# Designing a minibinder against a PadR family regulator

This site on a PadR family transcriptional regulator from Actinomycetota poses a mixed chemical problem. Glycines leave backbone exposed, aromatic rings and prolines offer nonpolar surface, and basic side chains lie close by. A binder has to fit these shapes while compensating the polar groups that it takes out of water.

Target sequence: MSSESWPTEWLKGILPLCVLSIVVEGETHGYAIAQALEKYGIPNVKGGTLYPLLNRLEQEGLVETRWAKGPSGPGRKLYMPTKRGRAWFEENTSRWREFAFTTNALLRRNTKGNNK

Starting minibinder, 94 residues: DEEALREAKRLLAEKRSEILRFVESTKSERFRSIVREGVRALESARSAREFARAVRELEFSLDDAPGENKERAWNLAGYLYDPFGDLIRRYADQ

Predicted structure:
Amino acid sequence: MSSESWPTEWLKGILPLCVLSIVVEGETHGYAIAQALEKYGIPNVKGGTLYPLLNRLEQEGLVETRWAKGPSGPGRKLYMPTKRGRAWFEENTSRWREFAFTTNALLRRNTKGNNK
Amino acid sequence: DEEALREAKRLLAEKRSEILRFVESTKSERFRSIVREGVRALESARSAREFARAVRELEFSLDDAPGENKERAWNLAGYLYDPFGDLIRRYADQ
């Protein structure tokens, strides 16, 4: 039953919070975010998934950006958290913890049936 | 759609040199070929939808970049989504 990758439907809901958790640690860029996600057990997030998400975070005022010369080429987009982004991160992390606690309690009611 | 395509091609013309510069210094002729072919596909697009799909196809080709070019490919993908992300969302979201 267990898999190294997570269902896409689960990731769609939580990935913005995961990405923002990485950005609030400090200035970063797309490749570094993808590497951090993989390190923490969310592998195979592609640029076609990550960049639209980052663009949305910027449009919502949760991150800010600037262009910088990259170590291996002409440039890369850098992402930093805004004050609003930090507040959003803190609030939604708290809400996620409550959600996870609640859903885990519900799922425990069915553990003797085990997923087959 | 015709207006969106015209704007997309205007932006491409402005950014063409910088896109190609992502691959000028690499040792990988295959990587350079992929990017050059991608730019030609963008230039040849006849609709906003065709342009948006060409950007996504180029990005998909970049996903398999070998280790030494992986960061450069990611940086190029970010550069493409910066001017064209709204177009992709509007015309090629899947």
């Amino acid at each position: 039953m267990s898999s190294e990758s997570w269902p896409t439907e689960w990731l769609k809901g939580i990935l913005p919070l995961c990405v923002l958790s990485i950005v609030v640690e400090g200035e970063t860029h797309g490749y570094a975010i993808a590497q951090a996600l993989e390190k923490y057990g969310i592998p195979n997030v592609k640029g076609g998934t990550l960049y639209p998400l980052l663009n949305r975070l910027e449009q919502e005022g949760l991150v800010e950006t600037r262009w910088a010369k990259g170590p291996s080429g002409p440039g890369r987009k850098l992402y930093m958290p805004t004050k609003r982004g930090r507040a959003w991160f803190e609030e939604n992390t708290s809400r996620w913890r409550e959600f996870a606690f609640t859903t885990n309690a519900l799922l425990r009611r069915n553990t003797k049936g085990n997923n087959k | 759609d015709e207006e969106a395509l015209r704007e997309a091609k205007r932006l491409l013309a402005e950014k063409r040199s910088e896109i190609l510069r992502f691959v000028e210094s690499t040792k990988s002729e295959r990587f350079r070929s992929i990017v050059r072919e991608g730019v030609r596909a963008l230039e040849s697009a006849r609709s906003a939808r065709e342009f948006a799909r060409a950007v996504r196809e180029l990005e998909f080709s970049l996903d398999d970049a070998p280790g030494e070019n992986k960061e450069r490919a990611w940086n190029l993908a970010g550069y493409l989504y910066d001017p064209f992300g709204d177009l992709i969302r509007r015309y090629a979201d899947q």

All structures and binding outcomes here are computed rather than measured. Each mutant is compared with the parent sequence, the best design up to that point. Mutations are always in the binder, and target residues are marked as such.

## 1. E18S + E71L

E18, in binder helix 1, rests against target P74. E71, in helix 4, touches target Y31, hydrogen-bonds to target H29 and forms a salt bridge with target R76. The binder bearing both mutations is predicted to stick about as well as the parent sequence, which is kept.

S18 still meets target P74, while L71 retains only the contact with target Y31. The polar bonds of E71 may be worth little more than the bonds to water that they replace.

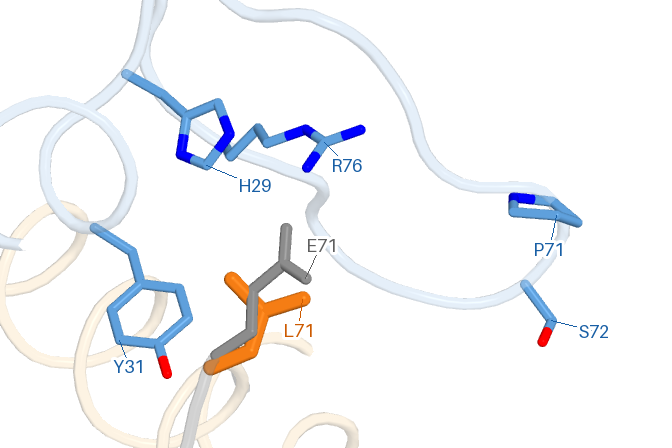
E71L, with the old side chain in gray, the new one in orange, and target residues including H29, Y31 and R76 in blue. These views use one predicted model apiece and draw its polar contacts as dashes; the description keeps to bonds found in a majority of the models.

## 2. G78L

G78, in helix 4, only grazes target Y51 and W67. When you put G78L into the binder, predicted affinity falls sharply, and the mutation is dropped.

L78 presses on target Y51, but binder W74 loses its backbone hydrogen bond to that residue, and binder D63 and Y81 part from target K46 and G48, respectively. Glycine probably allows a close approach that leucine obstructs.

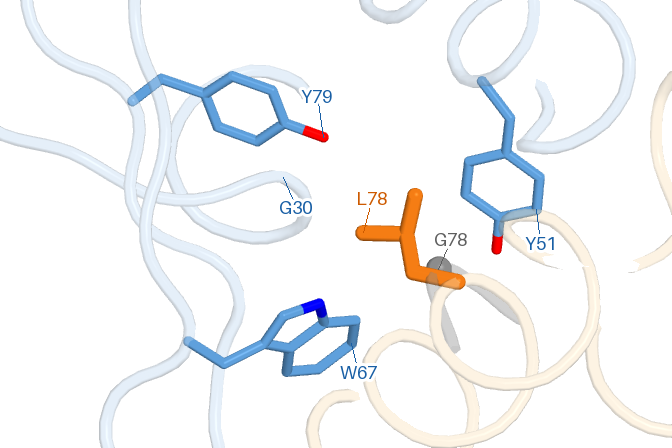
G78L with target G30, Y51, W67 and Y79.

## 3. E71Q + G85S

E71 engages target H29, Y31 and R76, while G85, in helix 5, brushes target N55. The pair, when placed in the parent sequence, shifts computed binding unfavorably and is not kept.

Q71 contacts only target Y31, and S85 stays at the margin. Binder Y81 loses its backbone hydrogen bond to target N55. Since mutant 1 tolerates losing the same bonds at position 71, G85S is the likelier cause, though it is not tested alone.

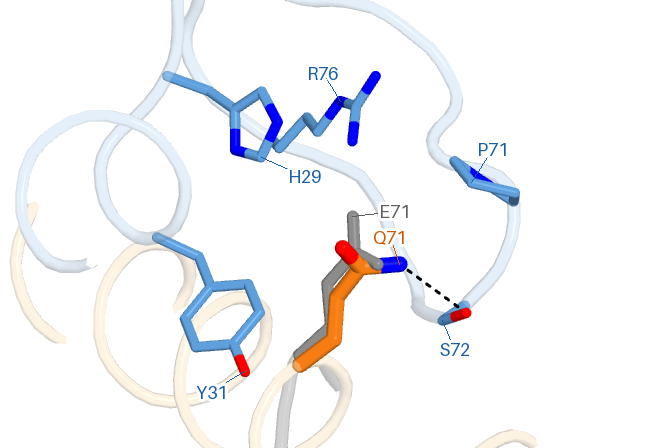
E71Q beside target H29, Y31 and R76.

## 4. F22Y

F22, in helix 1, lies against target P74. In this binder, F22Y boosts predicted binding, and the mutant becomes the parent sequence.

Y22 keeps the proline contact and adds a hydrogen bond to the backbone of target G75. The added hydroxyl likely explains the gain, since it satisfies an exposed backbone group without giving up the ring's packing.

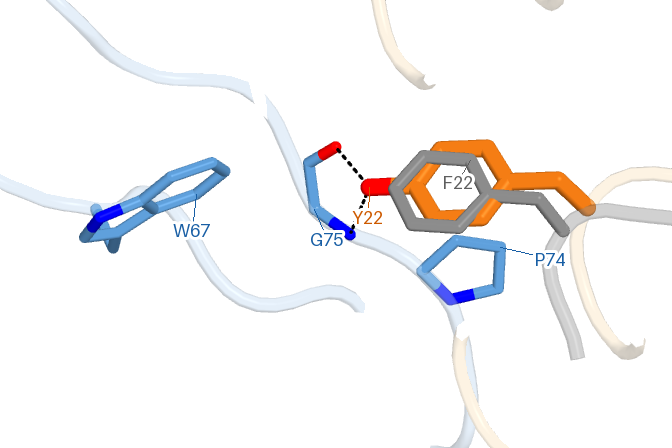
F22Y with target W67, P74 and G75.

## 5. N75D + G78S

In helix 4, N75 touches target R76, and G78 skims target Y51 and W67. Introduced into the binder, these mutations give a modelled affinity that is severely compromised, so the pair is discarded.

D75 forms a salt bridge with target R76, and S78 meets target Y51. However, binder Y22 and E59 lose their hydrogen bonds to the target backbone. Taken with G78L, this suggests that even a small side chain crowds position 78.

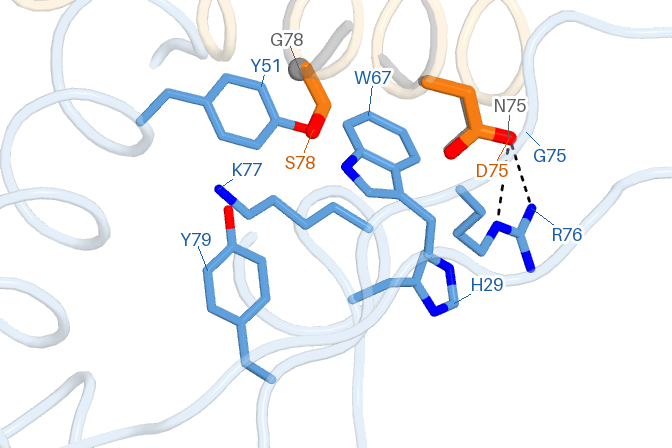
N75D + G78S amid target Y51, W67, G75 and R76.

## 6. E59M + N75D

E59, in helix 3, lies against target G47 and G48 and hydrogen-bonds to the latter's backbone. N75 contacts target R76. The binder bearing E59M + N75D is expected to stick better than the parent sequence, and both mutations are carried forward alongside F22Y.

M59 makes only glancing contact, whereas D75 both packs and pairs its charge with target R76. That salt bridge is a plausible source of the gain, although the mutations are not separated. The result also points to G78S as the liability in mutant 5.

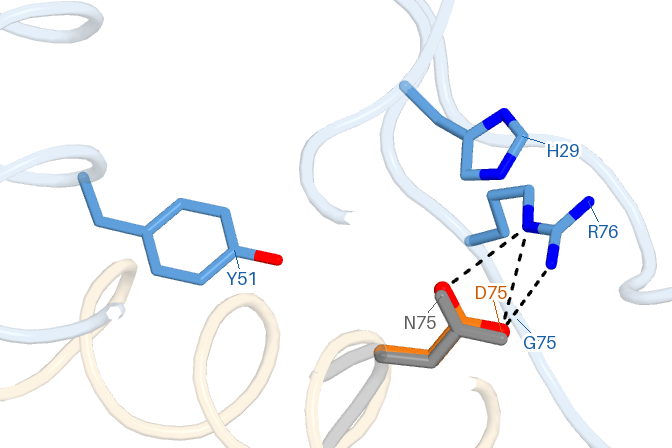
N75D with target H29, Y51, G75 and R76.

## 7. M59F + Y81L

M59 brushes target G47, G48 and Y51. Y81, in helix 4, sits against target Y51, P52 and N55. When you put both mutations into the binder, computed affinity drops steeply, and the parent sequence stands.

F59 settles against target G48 and Y51, while L81 fails to reach target P52. Either the bulk at 59 or the missing ring at 81 could be responsible.

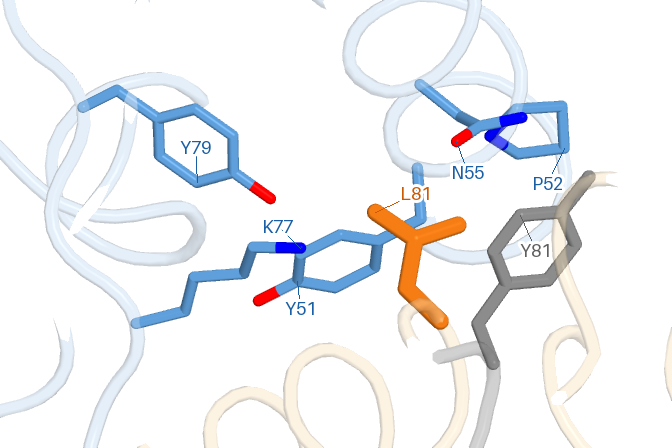
Y81L near target Y51, P52 and N55.

## 8. E18Q + M59F

E18 contacts target P74, and M59 lies loosely by target G47, G48 and Y51. Placed in the parent sequence, E18Q + M59F shifts predicted binding very unfavorably and is set aside.

Both new residues make scant contact, and binder Y22 loses its hydrogen bond to target G75. M59F is shared with the previous mutant, and position 18 accepts serine in mutant 1, so suspicion falls on the phenylalanine.

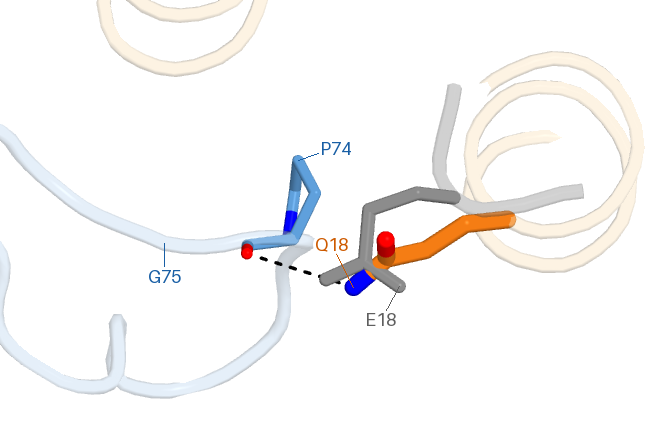
E18Q beside target P74 and G75.

## 9. M59F + D75V

M59 skims target G47, G48 and Y51, and D75 holds a salt bridge to target R76. In this binder, the pair reduces modelled binding, so neither mutation is kept.

V75 touches target P74 and R76 but cannot pair with the arginine's charge, and F59 finds no lasting contact. Binder Y22 again loses its hydrogen bond. The missing charge, the phenylalanine or both may account for the decline.

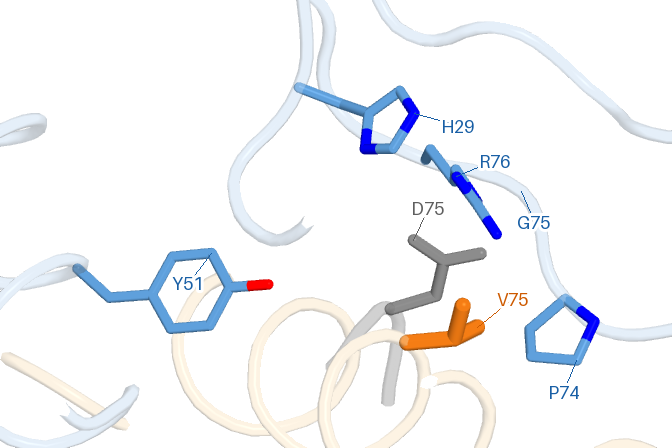
D75V with target P74, G75 and R76.

## 10. M59Y + W74E

M59 sits at the fringe of target G47, G48 and Y51. W74, in helix 4, nestles among target G30, Y31, A34, V45, K46, G47, L50 and Y51. Introduced together, the mutations give a predicted affinity that is badly compromised, and they are dropped.

No reliable bound arrangement emerges, so new contacts cannot be described. Replacing a large indole with a carboxylate in a mostly nonpolar pocket is the likely cause, though M59Y may contribute.

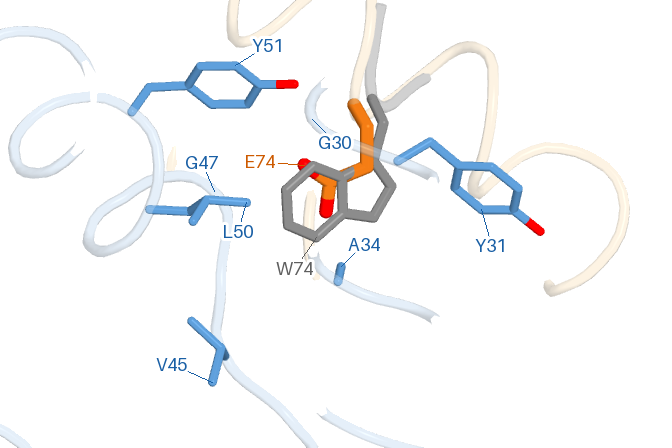
W74E among target Y31, A34, V45, L50 and Y51.

## 11. D82S

D82, in helix 4, touches target W67 and forms a salt bridge with target K77. The binder bearing D82S is computed to stick about as well as the parent sequence, which stays in place.

S82 keeps the tryptophan contact without the salt bridge, suggesting that this charge pair adds little.

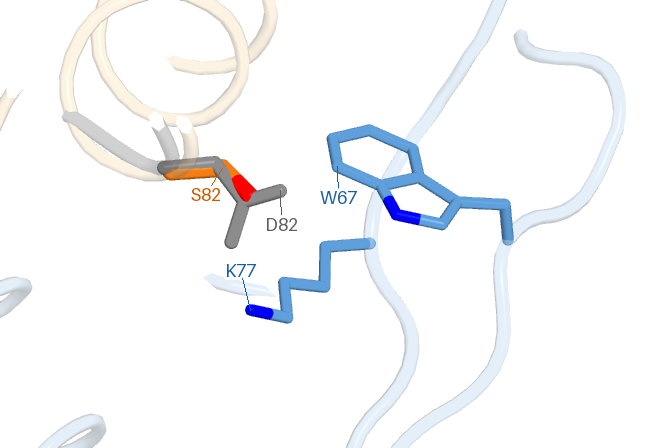
D82S with target W67 and K77.

## 12. Y22V

Y22 lies on target P74 and hydrogen-bonds to the backbone of target G75. When you put Y22V into the binder, predicted affinity holds, and the parent sequence keeps tyrosine.

V22 still meets the proline, and binder E18 now supplies the hydrogen bond to target G75. This handover may explain why valine matches tyrosine although phenylalanine, in an earlier background, falls short.

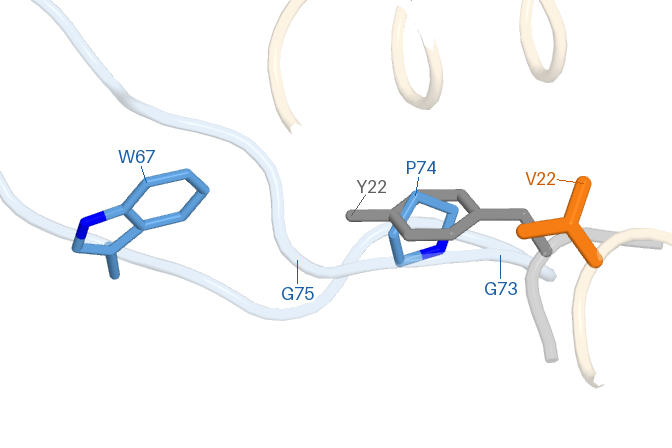
Y22V near target G73, P74 and G75.

## 13. Y81H

Y81 rests against target Y51, P52 and N55. Y81H, when placed in the parent sequence, leaves modelled binding about where it was and is not adopted.

H81 preserves the same contacts. A smaller flat ring appears sufficient, with no evident need for the tyrosine hydroxyl.

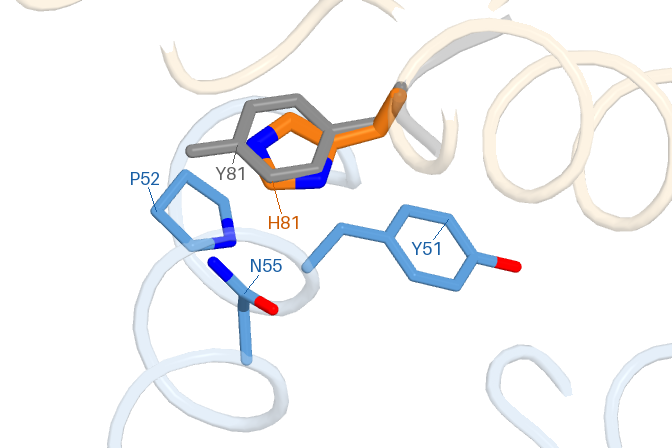
Y81H with target Y51, P52 and N55.

## 14. R30E + M59E

R30, in helix 2, has no consistent contact with the target, and M59 grazes target G47, G48 and Y51. In this binder, the pair does not appreciably alter predicted binding, so the parent sequence is unchanged.

E30 also stays off the interface, and E59 only brushes target G48. Restoring glutamate at no apparent cost suggests that N75D supplies most of the gain in mutant 6.

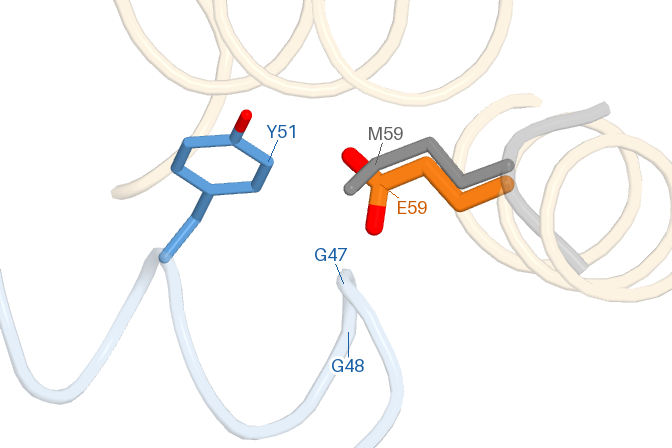
M59E beside target G47, G48 and Y51.

## 15. E71D

E71 touches target Y31 and pairs with target R76. Introduced into the binder, E71D gives a computed affinity that is essentially conserved, and glutamate is retained.

D71 maintains both interactions. The long, flexible arginine can presumably accommodate a shorter acid.

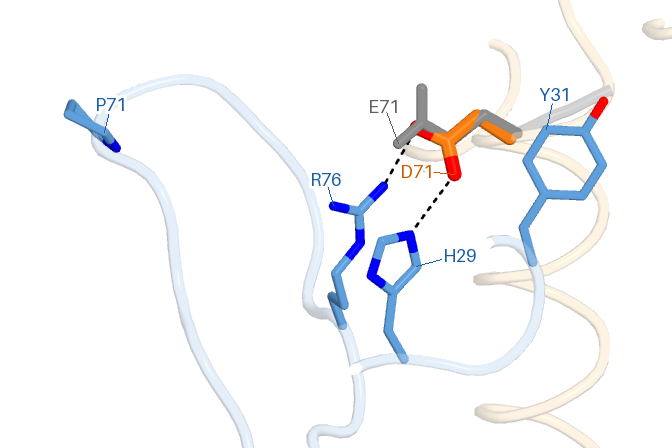
E71D with target H29, Y31, P71 and R76.

## 16. E71A + L87I

E71 contacts target Y31 and R76, whereas L87, in helix 5, has no stable partner on the target. The binder bearing both mutations is predicted to stick about as well as the parent sequence, and neither is carried forward.

A71 still touches target Y31 but gives up the salt bridge, and I87 remains off the interface. As in mutant 1, the charge at 71 looks dispensable.

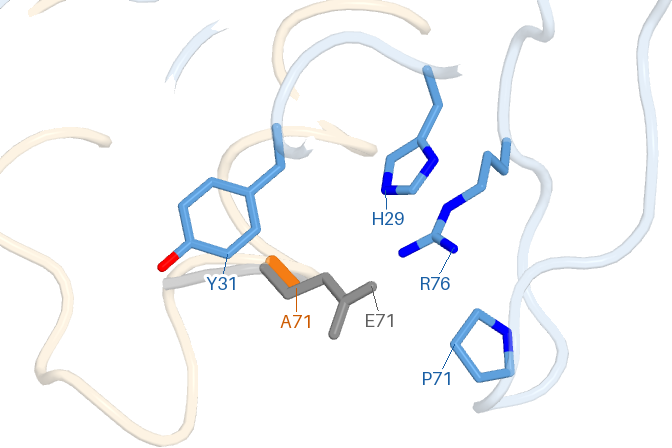
E71A near target H29, Y31 and R76.

## 17. Y81T

Y81 spans target Y51, P52 and N55. When you put Y81T into the binder, expected affinity falls, so tyrosine stays.

T81 reaches target Y51 and N55 but misses target P52, and contacts gained elsewhere do not compensate. Leucine also misses this proline, while histidine reaches it, which suggests that a ring against the proline is what matters.

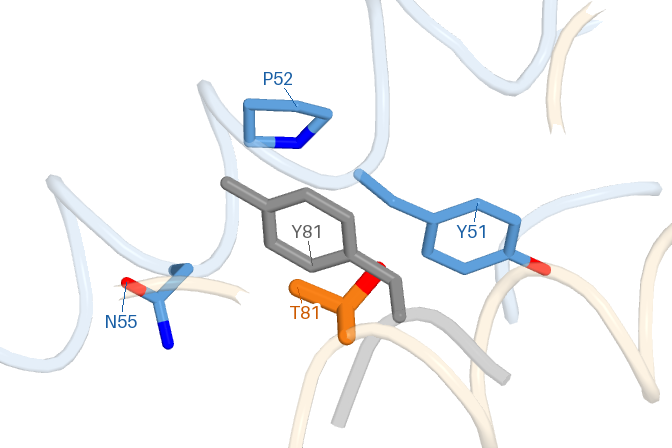
Y81T beside target Y51, P52 and N55.

## The best design and what the target wants

The best design carries F22Y + E59M + N75D. It is predicted to bind better than the starting design, and its interface is modelled with confidence.

Final sequence: DEEALREAKRLLAEKRSEILRYVESTKSERFRSIVREGVRALESARSAREFARAVRELMFSLDDAPGENKERAWDLAGYLYDPFGDLIRRYADQ

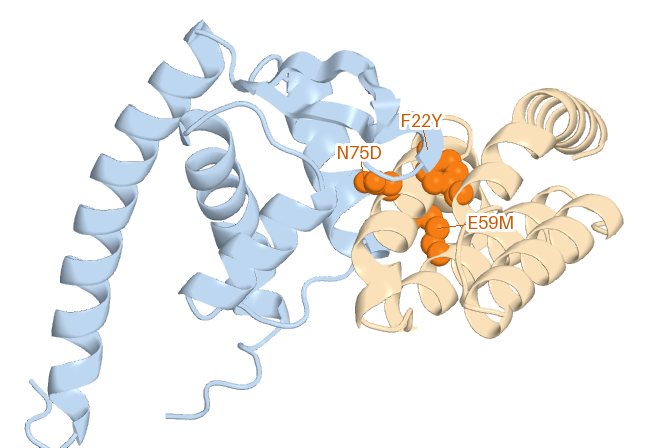
The final complex, with the target in pale blue, the binder in pale orange and the side chains changed by F22Y + E59M + N75D as orange spheres.

The predictions favor an interface built on binder helix 4. They support tryptophan at 74 in the pocket lined by target Y31, A34, L50 and Y51, glycine at 78 for a close approach, and a flat ring, tyrosine or histidine, at 81 against target P52. Aspartate at 75 appears to suit target R76, although the evidence for both 74 and 75 comes from paired mutations. In helix 1, they favor packing against target P74 with a hydrogen bond to the backbone of target G75, both of which Y22 provides.

Predicted binding tolerates losing the salt bridge at either 71 or 82, and position 59 accepts methionine or glutamate. The changes to avoid are a side chain at 78, loss of the ring at 81 and, with less certainty, a charge at 74 or a bulky aromatic at 59.